Sequence edits to an antibody Fv directed at a heavy-metal-associated domain

The target was a heavy-metal-associated domain-containing protein from the DPANN group, possibly a single domain of it, with the sequence: MKKIELNIKGMHCKSCVMVIKDALTEHEGIKDAEVDLKKGKATVLYDEKLIDAAKIENIISKEGYEAKLLK

The starting binder was an antibody Fv with the sequences: VH: EVQLVESGGGLVQPGGSLRLSCVASGFTFSNHLMNWVRQAPGKGLEWLSYISSSGDKTYYADSVKGRFTISRDNAKNSMYLQMNSLRAEDTAVYYCVRLLKKFRGDLPAYLFDSWGQGTLVTVSS VL: DIVMTQSPLSLPVTPGEPASISCRSSQSLVALGTNYLDWYLQKPGQSPQLLIYLASYLASGVPDRFSGSGSGTDFTLKISRVEAEDVGVYYCMQDLDGYTFGQGTRLEIK

Modelled complex:
């Protein structure tokens, strides 16, 4: 189980937060996600045996937001 | 109604092999990650392995890694456990277990919500 | 590996009295504000069944005489009034990093 953070641009409302969280938690291997509107960040808890960080970034990008992994 | 039915247990000598099957019904099998859990007689529960919903990702407990292989056939609603190089400590009831993803509001939970009745494997000379 | 330790291992109770079972983990089970600790009951001759998930939420169909509490490394399952149907072995399980069960607590009617 790993935890990563992403910077997300284009998040301006509570519905943006829910769209991103729903998109993430639909995928097998994502245990939970915390999305912070004010900081423009997502923290994702995931099973690295089932999904990787590149896929997580791609999930957010497919929803139309710019996402970059933080270290 | 969700049903999981294990089969293939029996008596086997140390070093031998068995293949367990689990047939699922009452839900969309291909949408769920599946697990094997065992219980030695008079002992507690031990998780052994999971397989992703598509079958392309697997993970094993250290106690069985390299000896046991989990697989599934989604067209047959079935999961399998190939057990090789069996040891006396592998004697147990083996359970097929569904992982259910459930939401409480936006809080995801992952539950071992459905268990089969189990199949007994006895490894003895 | 996260080690799960239950106490007591055997719990004789008088019907109608409360019961309390403790579970301790070797590491904190909190991530993103959530405690990844579940409770299962295995009645005599049956497969395990889910009672409580994420430390404190009752599974569907579980009577409200059952409750769960705790955070971090220390968790408690309580039965407010034990009934005969409550006999069996209670297991806590962590699901934060793999899956690990406690050794079980056998609840018996005395």
């Amino acid at each position: 189980m790993k935890k990563i953070e992403l910077n997300i641009k284009g998040m301006h409302c509570k519905s943006c937060v829910m769209v991103i969280k729903d998109a993430l938690t639909e995928h097998e291997g994502i245990k939970d996600a915390e999305v912070d509107l004010k900081k423009g960040k997502a923290t994702v808890l995931y099973d690295e045996k089932l999904i990787d960080a590149a896929k997580i970034e791609n999930i957010i990008s497919k929803e139309g937001y710019e996402a970059k992994l933080l270290k | 109604e969700v049903q999981l039915v294990e089969s293939g247990g029996g008596l086997v000598q140390p070093g031998g092999s068995l293949r367990l099957s689990c047939v699922a019904s009452g839900f969309t099998f291909s949408n769920h990650l599946m697990n094997w859990v065992r219980q030695a007689p008079g002992k507690g529960l031990e998780w052994l392995s999971y397989i992703s919903s598509s079958g392309d990702k697997t993970y094993y407990a250290d106690s069985v890694k390299g000896r046991f292989t989990i697989s599934r056939d989604n067209a047959k609603n079935s999961m399998y456990l190939q057990m090789n190089s069996l040891r006396a400590e592998d004697t147990a009831v083996y359970y097929c277990v569904r992982l259910l993803k459930k939401f409480r509001g936006d809080l995801p939970a992952y539950l071992f919500d459905s268990w089969g009745q189990g199949t007994l494997v006895t490894v003895s000379s | 590996d996260i080690v799960m330790t239950q106490s007591p291992l055997s719990l004789p109770v008088t019907p109608g009295e409360p019961a309390s079972i403790s579970c301790r983990s070797s590491q904190s089970l909190v991530a993103l504000g959530t405690n990844y600790l579940d409770w299962y009951l295995q009645k005599p001759g049956q497969s395990p069944q889910l009672l409580i998930y994420l430390a404190s939420y009752l599974a569907s169909g579980v009577p409200d005489r059952f409750s769960g509490s705790g955070s971090g490394t220390d968790f408690t399952l309580k039965i407010s009034r034990v009934e005969a149907e409550d006999v069996g072995v209670y297991y806590c399980m962590q699901d934060l990093d793999g899956y690990t069960f406690g050794q079980g607590t056998r609840l018996e009617i005395k």

Numbering is sequential along each chain, and binder residues are marked VH or VL. Every structure and binding effect described here was predicted by computation, and none was measured.

The site spanned helical target residues (Lys21, Thr25, Glu26), strand residues (including Lys31 to Glu34, Thr43 and Leu45) and loop residues (including Met1, Glu28, Ile30, Asp47, Lys49 and Leu50). In the starting complex, CDR-H1 and CDR-H2 met the loops, CDR-H3 reached from the helix to target Asp32, and VL covered the strands.

Design 1 combined VH p.Ser53Met, VH p.Tyr110Lys and VL p.Leu32Phe, and was likely a wash for predicted binding. VH Met53 kept the backbone hydrogen bond to target Glu28 but replaced the serine's side-chain bond with packing. VH Lys110 lost the tyrosine's packing on target Lys31 and bonded to the backbone of Glu28 as well as Ile30. VL Phe32 reached target Leu45, which VL Ala31 no longer contacted. Gains and losses may have cancelled, and the starting design remained the baseline.

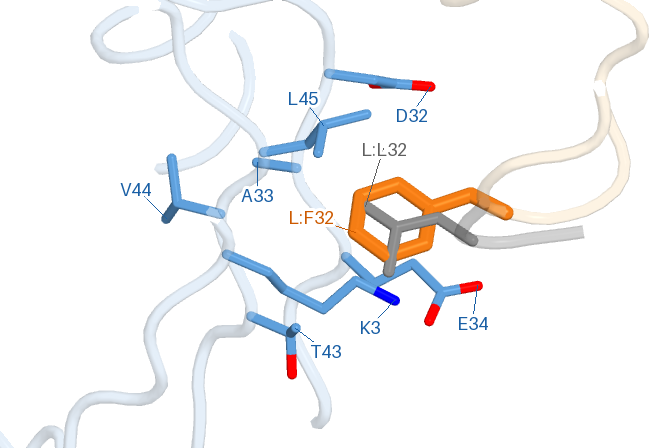
VL p.Leu32Phe beside target Asp32, Ala33, Glu34, Thr43 and Leu45, with the old side chain gray, the new one orange and target residues blue. These views use one predicted model apiece and draw its polar contacts as dashes; a bond that most other predictions lack is treated as absent in the text.

For design 2, the VL p.Tyr36His variant, predicted affinity declined. The CDR-L1 tyrosine had rested against target Lys31 and Leu45, whereas histidine only grazed Leu45. The smaller, more polar ring probably covered these aliphatic side chains less well, and the edit was dropped.

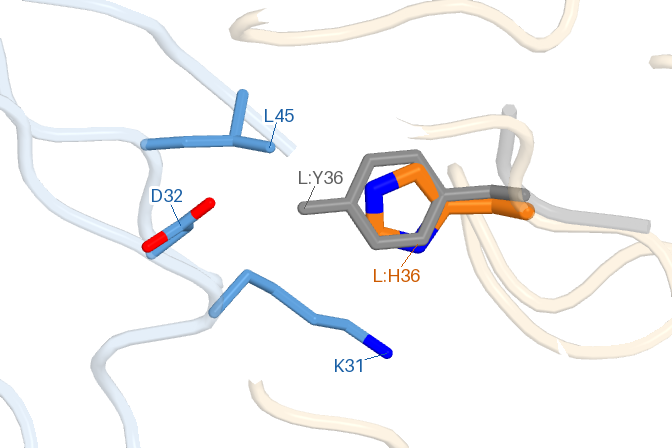
VL p.Tyr36His with target Lys31, Asp32 and Leu45.

Design 3 paired VH p.Ser52Pro with VL p.Asp97Ile, and the computed consequence for complex formation was a large loss. VH Ser52 had only brushed target Glu28 and Leu50, as VL Asp97 had target Met1. The variant could not be placed reliably on the target. Such light contacts did not explain the loss, although proline may have distorted CDR-H2.

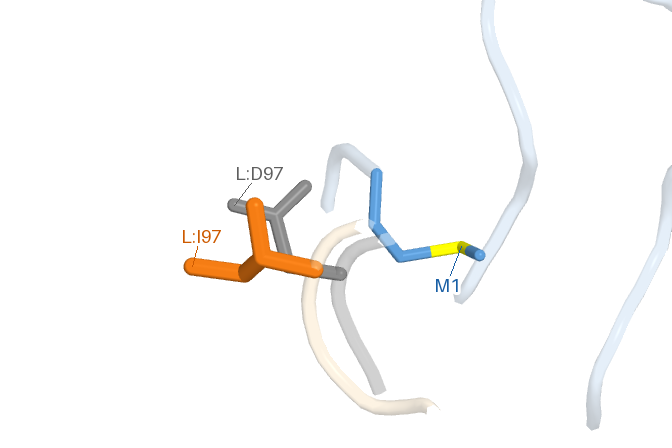
VL p.Asp97Ile near target Met1, overlaid on the baseline pose.

In design 4, VH p.Lys101Leu was predicted to weaken binding greatly. The CDR-H3 lysine had donated a hydrogen bond to the backbone of target Thr25, and no dependable binding mode emerged with leucine. A leucine side chain cannot make that bond, which suggested that this end of the helix needed a polar partner.

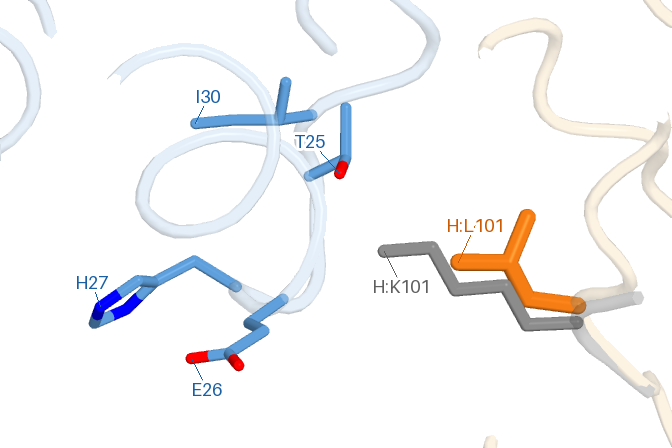
VH p.Lys101Leu on the baseline pose, with target Thr25, Glu26, His27 and Ile30.

Design 5 carried VL p.Tyr36Leu, which sharply lowered modelled binding. With the tyrosine's packing on target Lys31 and Leu45 removed, the arrangement of the complex became uncertain. Together with the histidine result, this implied that neither a small ring nor hydrophobicity alone could replace tyrosine.

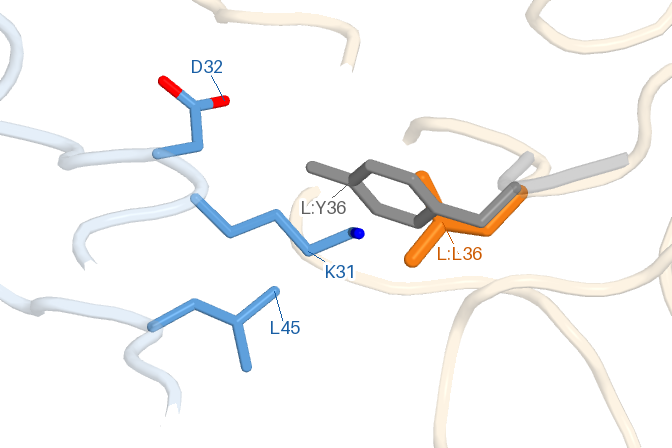
VL p.Tyr36Leu on the baseline pose, with target Lys31, Asp32 and Leu45.

Design 6, VH p.Ser52Arg with VH p.Tyr59Arg, was predicted to be a major setback. VH Ser52 had lain close to target Glu28 and Leu50, and VH Tyr59 against target Lys49; the new contacts could not be assigned. Crowding at the first position and charge repulsion at the second were both plausible, but were not tested separately.

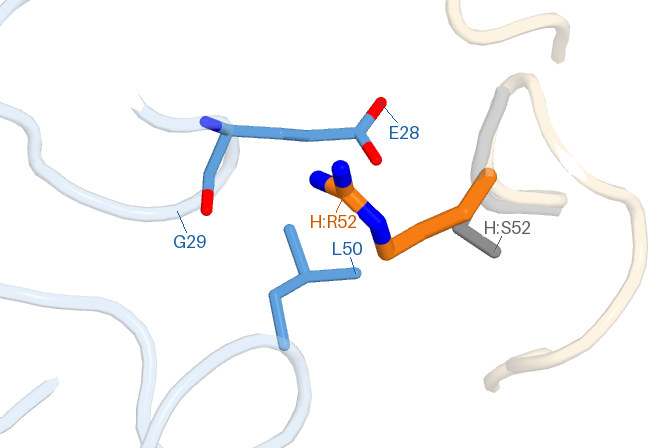
VH p.Ser52Arg overlaid on the baseline pose near target Glu28, Gly29 and Leu50.

For design 7, with VH p.Tyr50Asp, VH p.Tyr59Lys and VL p.Tyr36Phe, computed affinity fell steeply. Three interface tyrosines were replaced, including VH Tyr50, which had hydrogen-bonded to target Asp47 and packed against Leu50. No well-defined complex resulted. The VH edits would have set like charges beside target Asp47 and Lys49, so the loss could not be attributed specifically to the missing VL hydroxyl.

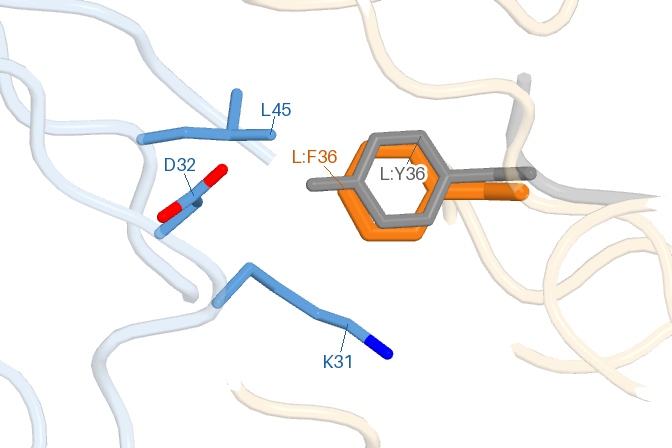
VL p.Tyr36Phe with target Lys31, Asp32 and Leu45.

Design 8 joined VH p.Tyr50Trp to VL p.Ala31Arg, and the predicted effect on complex formation was a large loss. Tryptophan lacked the hydroxyl that had bonded to target Asp47, and arginine put a long, charged side chain where alanine had met target Leu45. Either could have disrupted the fit, but the modelled orientation was too uncertain to tell.

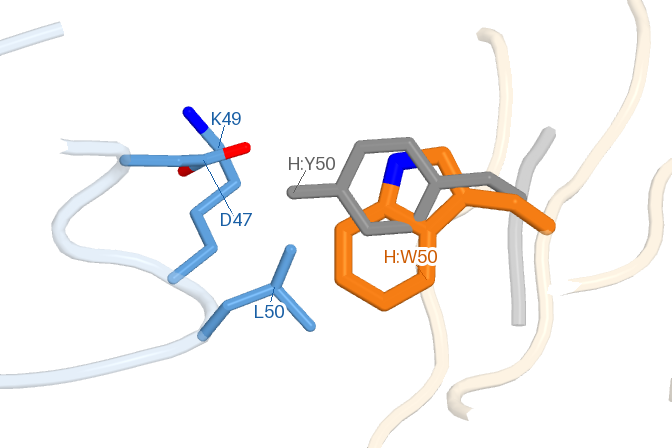
VH p.Tyr50Trp with target Asp47, Lys49 and Leu50.

In design 9, VH p.Pro108Val was predicted to strengthen binding. The CDR-H3 proline had contacted target Asp32, whereas valine lay against Thr25 in the helix, whose methyl group suits a small hydrophobic partner. VH Asp106 meanwhile lost its packing and salt bridge with target Lys21. Removing the proline may have let the loop settle more favorably. This design became the baseline.

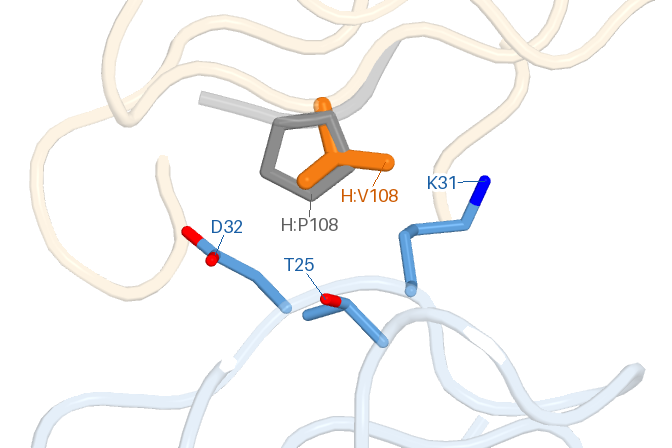
VH p.Pro108Val with target Thr25, Lys31 and Asp32.

Design 10 added VH p.Phe103His and VL p.Asp95Asn, which together raised predicted binding. VH His103 only skimmed target Thr25, as phenylalanine had in the baseline, and VL Asn95 kept the backbone hydrogen bond to target Lys31. The contacts therefore did not explain the gain. Both edits were carried forward.

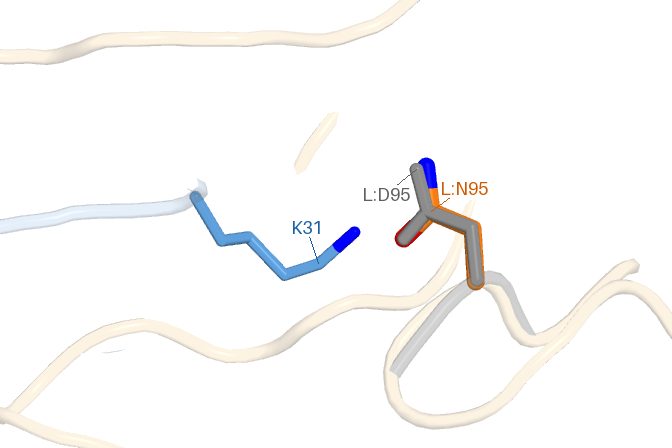
VL p.Asp95Asn beside target Lys31.

Design 11 combined VH p.Leu33Lys, VH p.Ser53His and the reversion VL p.Asn95Asp, and was likely a severe setback for computed binding. VH Leu33 had packed against target Glu28 and Leu50, and VH Ser53 had bonded to Glu28; the variant had no trustworthy placement. Because earlier baselines had accommodated VL Asp95, the VH edits were the more probable cause.

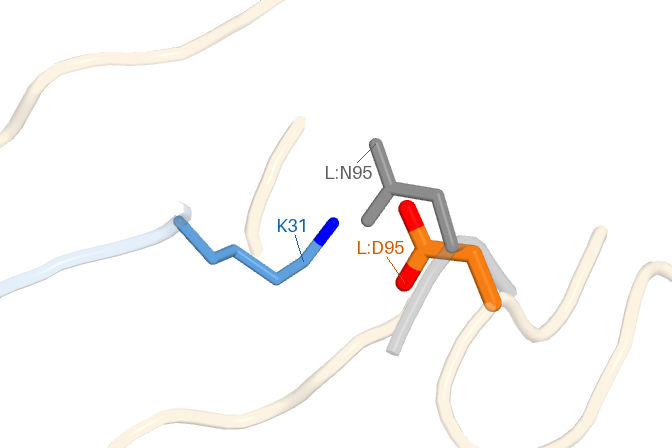
VL p.Asn95Asp beside target Lys31, overlaid on the baseline pose.

For design 12, the VH p.Ser54Ala variant, predicted affinity held about steady. Neither side chain made lasting contact with the target, consistent with a hydroxyl that contributed little at this CDR-H2 position. The baseline kept its serine.

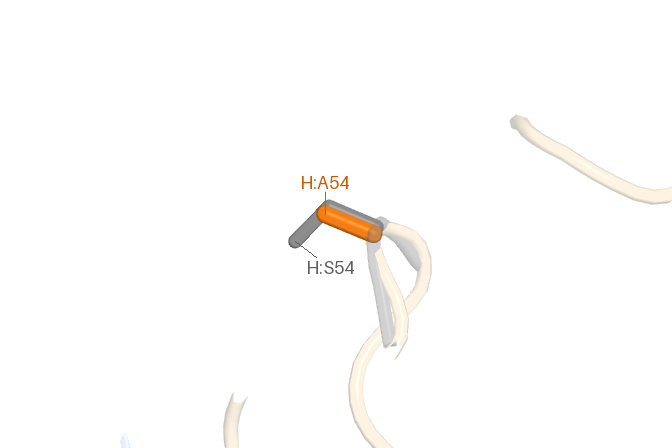
VH p.Ser54Ala, with no target residue close enough to be drawn.

Design 13 paired VH p.Ser53Ala with VL p.Leu32Phe, and the modelled consequence was weaker binding. VH Ala53 retained the backbone hydrogen bond to target Glu28 but lost the side-chain one. VL Phe32 again took over target Leu45 from VL Ala31, and VH Tyr110 gained a bond to the backbone of target Lys31. The lost hydroxyl was a plausible cause, since alanine offered none of the packing that methionine had in design 1, but it was not isolated.

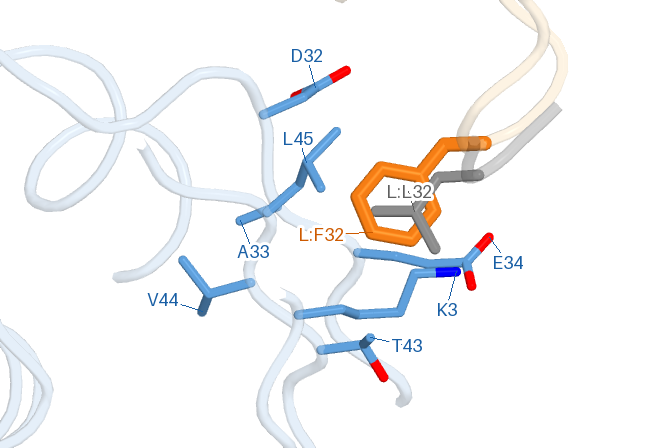
VL p.Leu32Phe with target Asp32, Ala33, Glu34, Thr43 and Leu45.

In design 14, VH p.Ser53Pro with VL p.Leu96Phe was predicted to weaken binding severely. Proline has neither a hydroxyl nor a backbone amide hydrogen, so it probably could not reproduce the serine's bonds to target Glu28. Phenylalanine added bulk where VL Leu96 had met target Met1. No credible complex was obtained, and neither edit was kept.

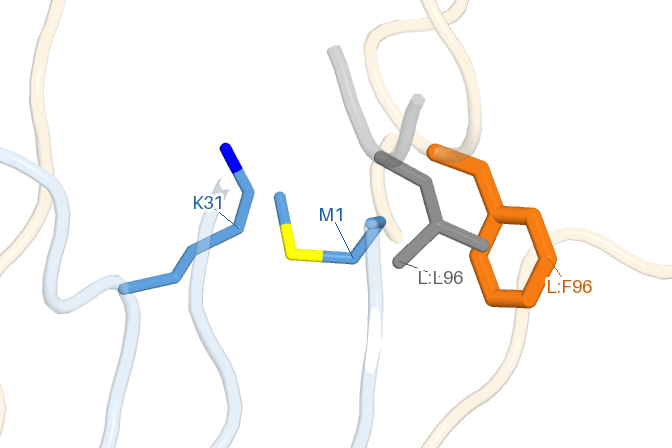
VL p.Leu96Phe on the baseline pose, with target Met1 and Lys31.

Design 15 introduced VH p.Asp106Ser, VH p.Tyr110Asn and VL p.Val30Leu, which together raised computed binding. VH Ser106 preserved a backbone hydrogen bond to target Lys21, and VL position 30 made no steady contact before or after. VH Asn110 gave up the tyrosine's packing and its bond to the backbone of target Ile30, only grazing Lys31. VH Lys101 now bonded to that Ile30 backbone in place of target Glu26, perhaps because the smaller asparagine made room. This design became the baseline.

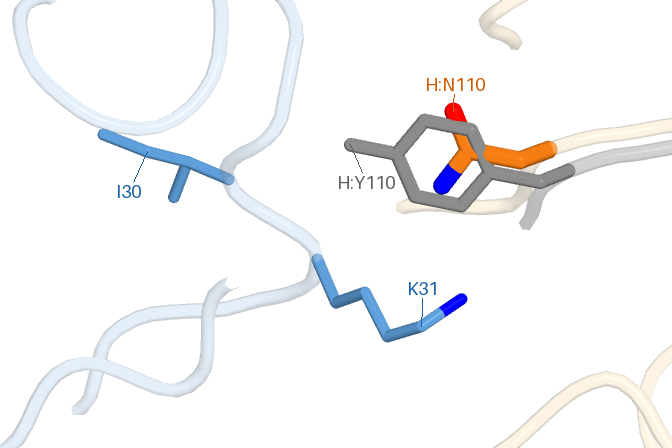
VH p.Tyr110Asn with target Ile30 and Lys31.

Design 16, VH p.Tyr59Glu with VL p.Thr34Ala, was a predicted setback. VH Glu59 still lay against target Lys49 but formed no salt bridge despite its opposite charge, and VL Ala34 lost a faint contact with target Asp32. VH Lys101 also lost its bond to target Thr25, and VL Ala31 its packing on target Leu45, suggesting a wider shift of the interface. The edits were dropped.

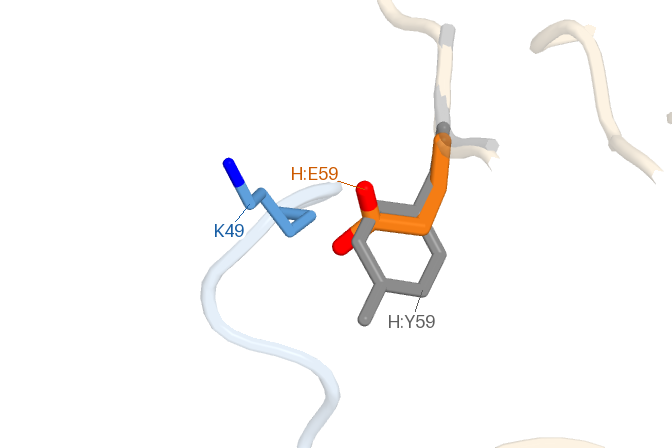
VH p.Tyr59Glu beside target Lys49.

The best design overall was design 15, which had a confidently modelled interface and was predicted to bind far better than the start. It carried VH p.Phe103His, p.Asp106Ser, p.Pro108Val and p.Tyr110Asn, with VL p.Val30Leu and p.Asp95Asn.

Its sequences were: VH: EVQLVESGGGLVQPGGSLRLSCVASGFTFSNHLMNWVRQAPGKGLEWLSYISSSGDKTYYADSVKGRFTISRDNAKNSMYLQMNSLRAEDTAVYYCVRLLKKHRGSLVANLFDSWGQGTLVTVSS VL: DIVMTQSPLSLPVTPGEPASISCRSSQSLLALGTNYLDWYLQKPGQSPQLLIYLASYLASGVPDRFSGSGSGTDFTLKISRVEAEDVGVYYCMQNLDGYTFGQGTRLEIK

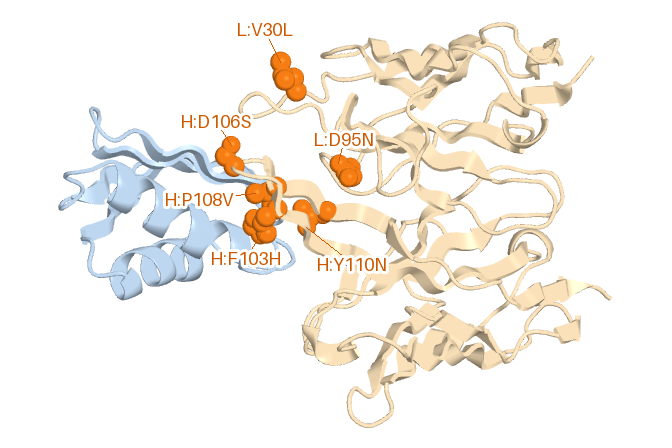
The final complex, with the target pale blue, the binder pale orange and side chains that differ from the start as orange spheres.

Along the target helix, the predictions favored a lysine at VH 101 to donate hydrogen bonds to the backbone of target Thr25 and Ile30, and valine over proline at VH 108 to pack against Thr25. A salt bridge to target Lys21 was dispensable. Over the strands, they favored tyrosine at VL 36 against target Lys31 and Leu45, alongside the aliphatic VL Ala31 and Leu32 and a backbone bond from VL Asn95. At the loops, the favored design retained hydroxyls at VH Tyr50 and Ser53 for target Asp47 and Glu28, with VH Leu33, VH Tyr59 and VL Leu96 covering target Leu50, Lys49 and Met1, respectively. VH His103, Ser106 and Asn110 and VL Leu30 and Asn95 were supported only in combination.

The predictions most clearly disfavored leucine at VH 101 and histidine or leucine at VL 36. On the weaker evidence of combined edits, they also argued against proline at VH 52 or 53, charged replacements for the CDR-H2 tyrosines, and added bulk at VH 50, VL 31 or VL 96.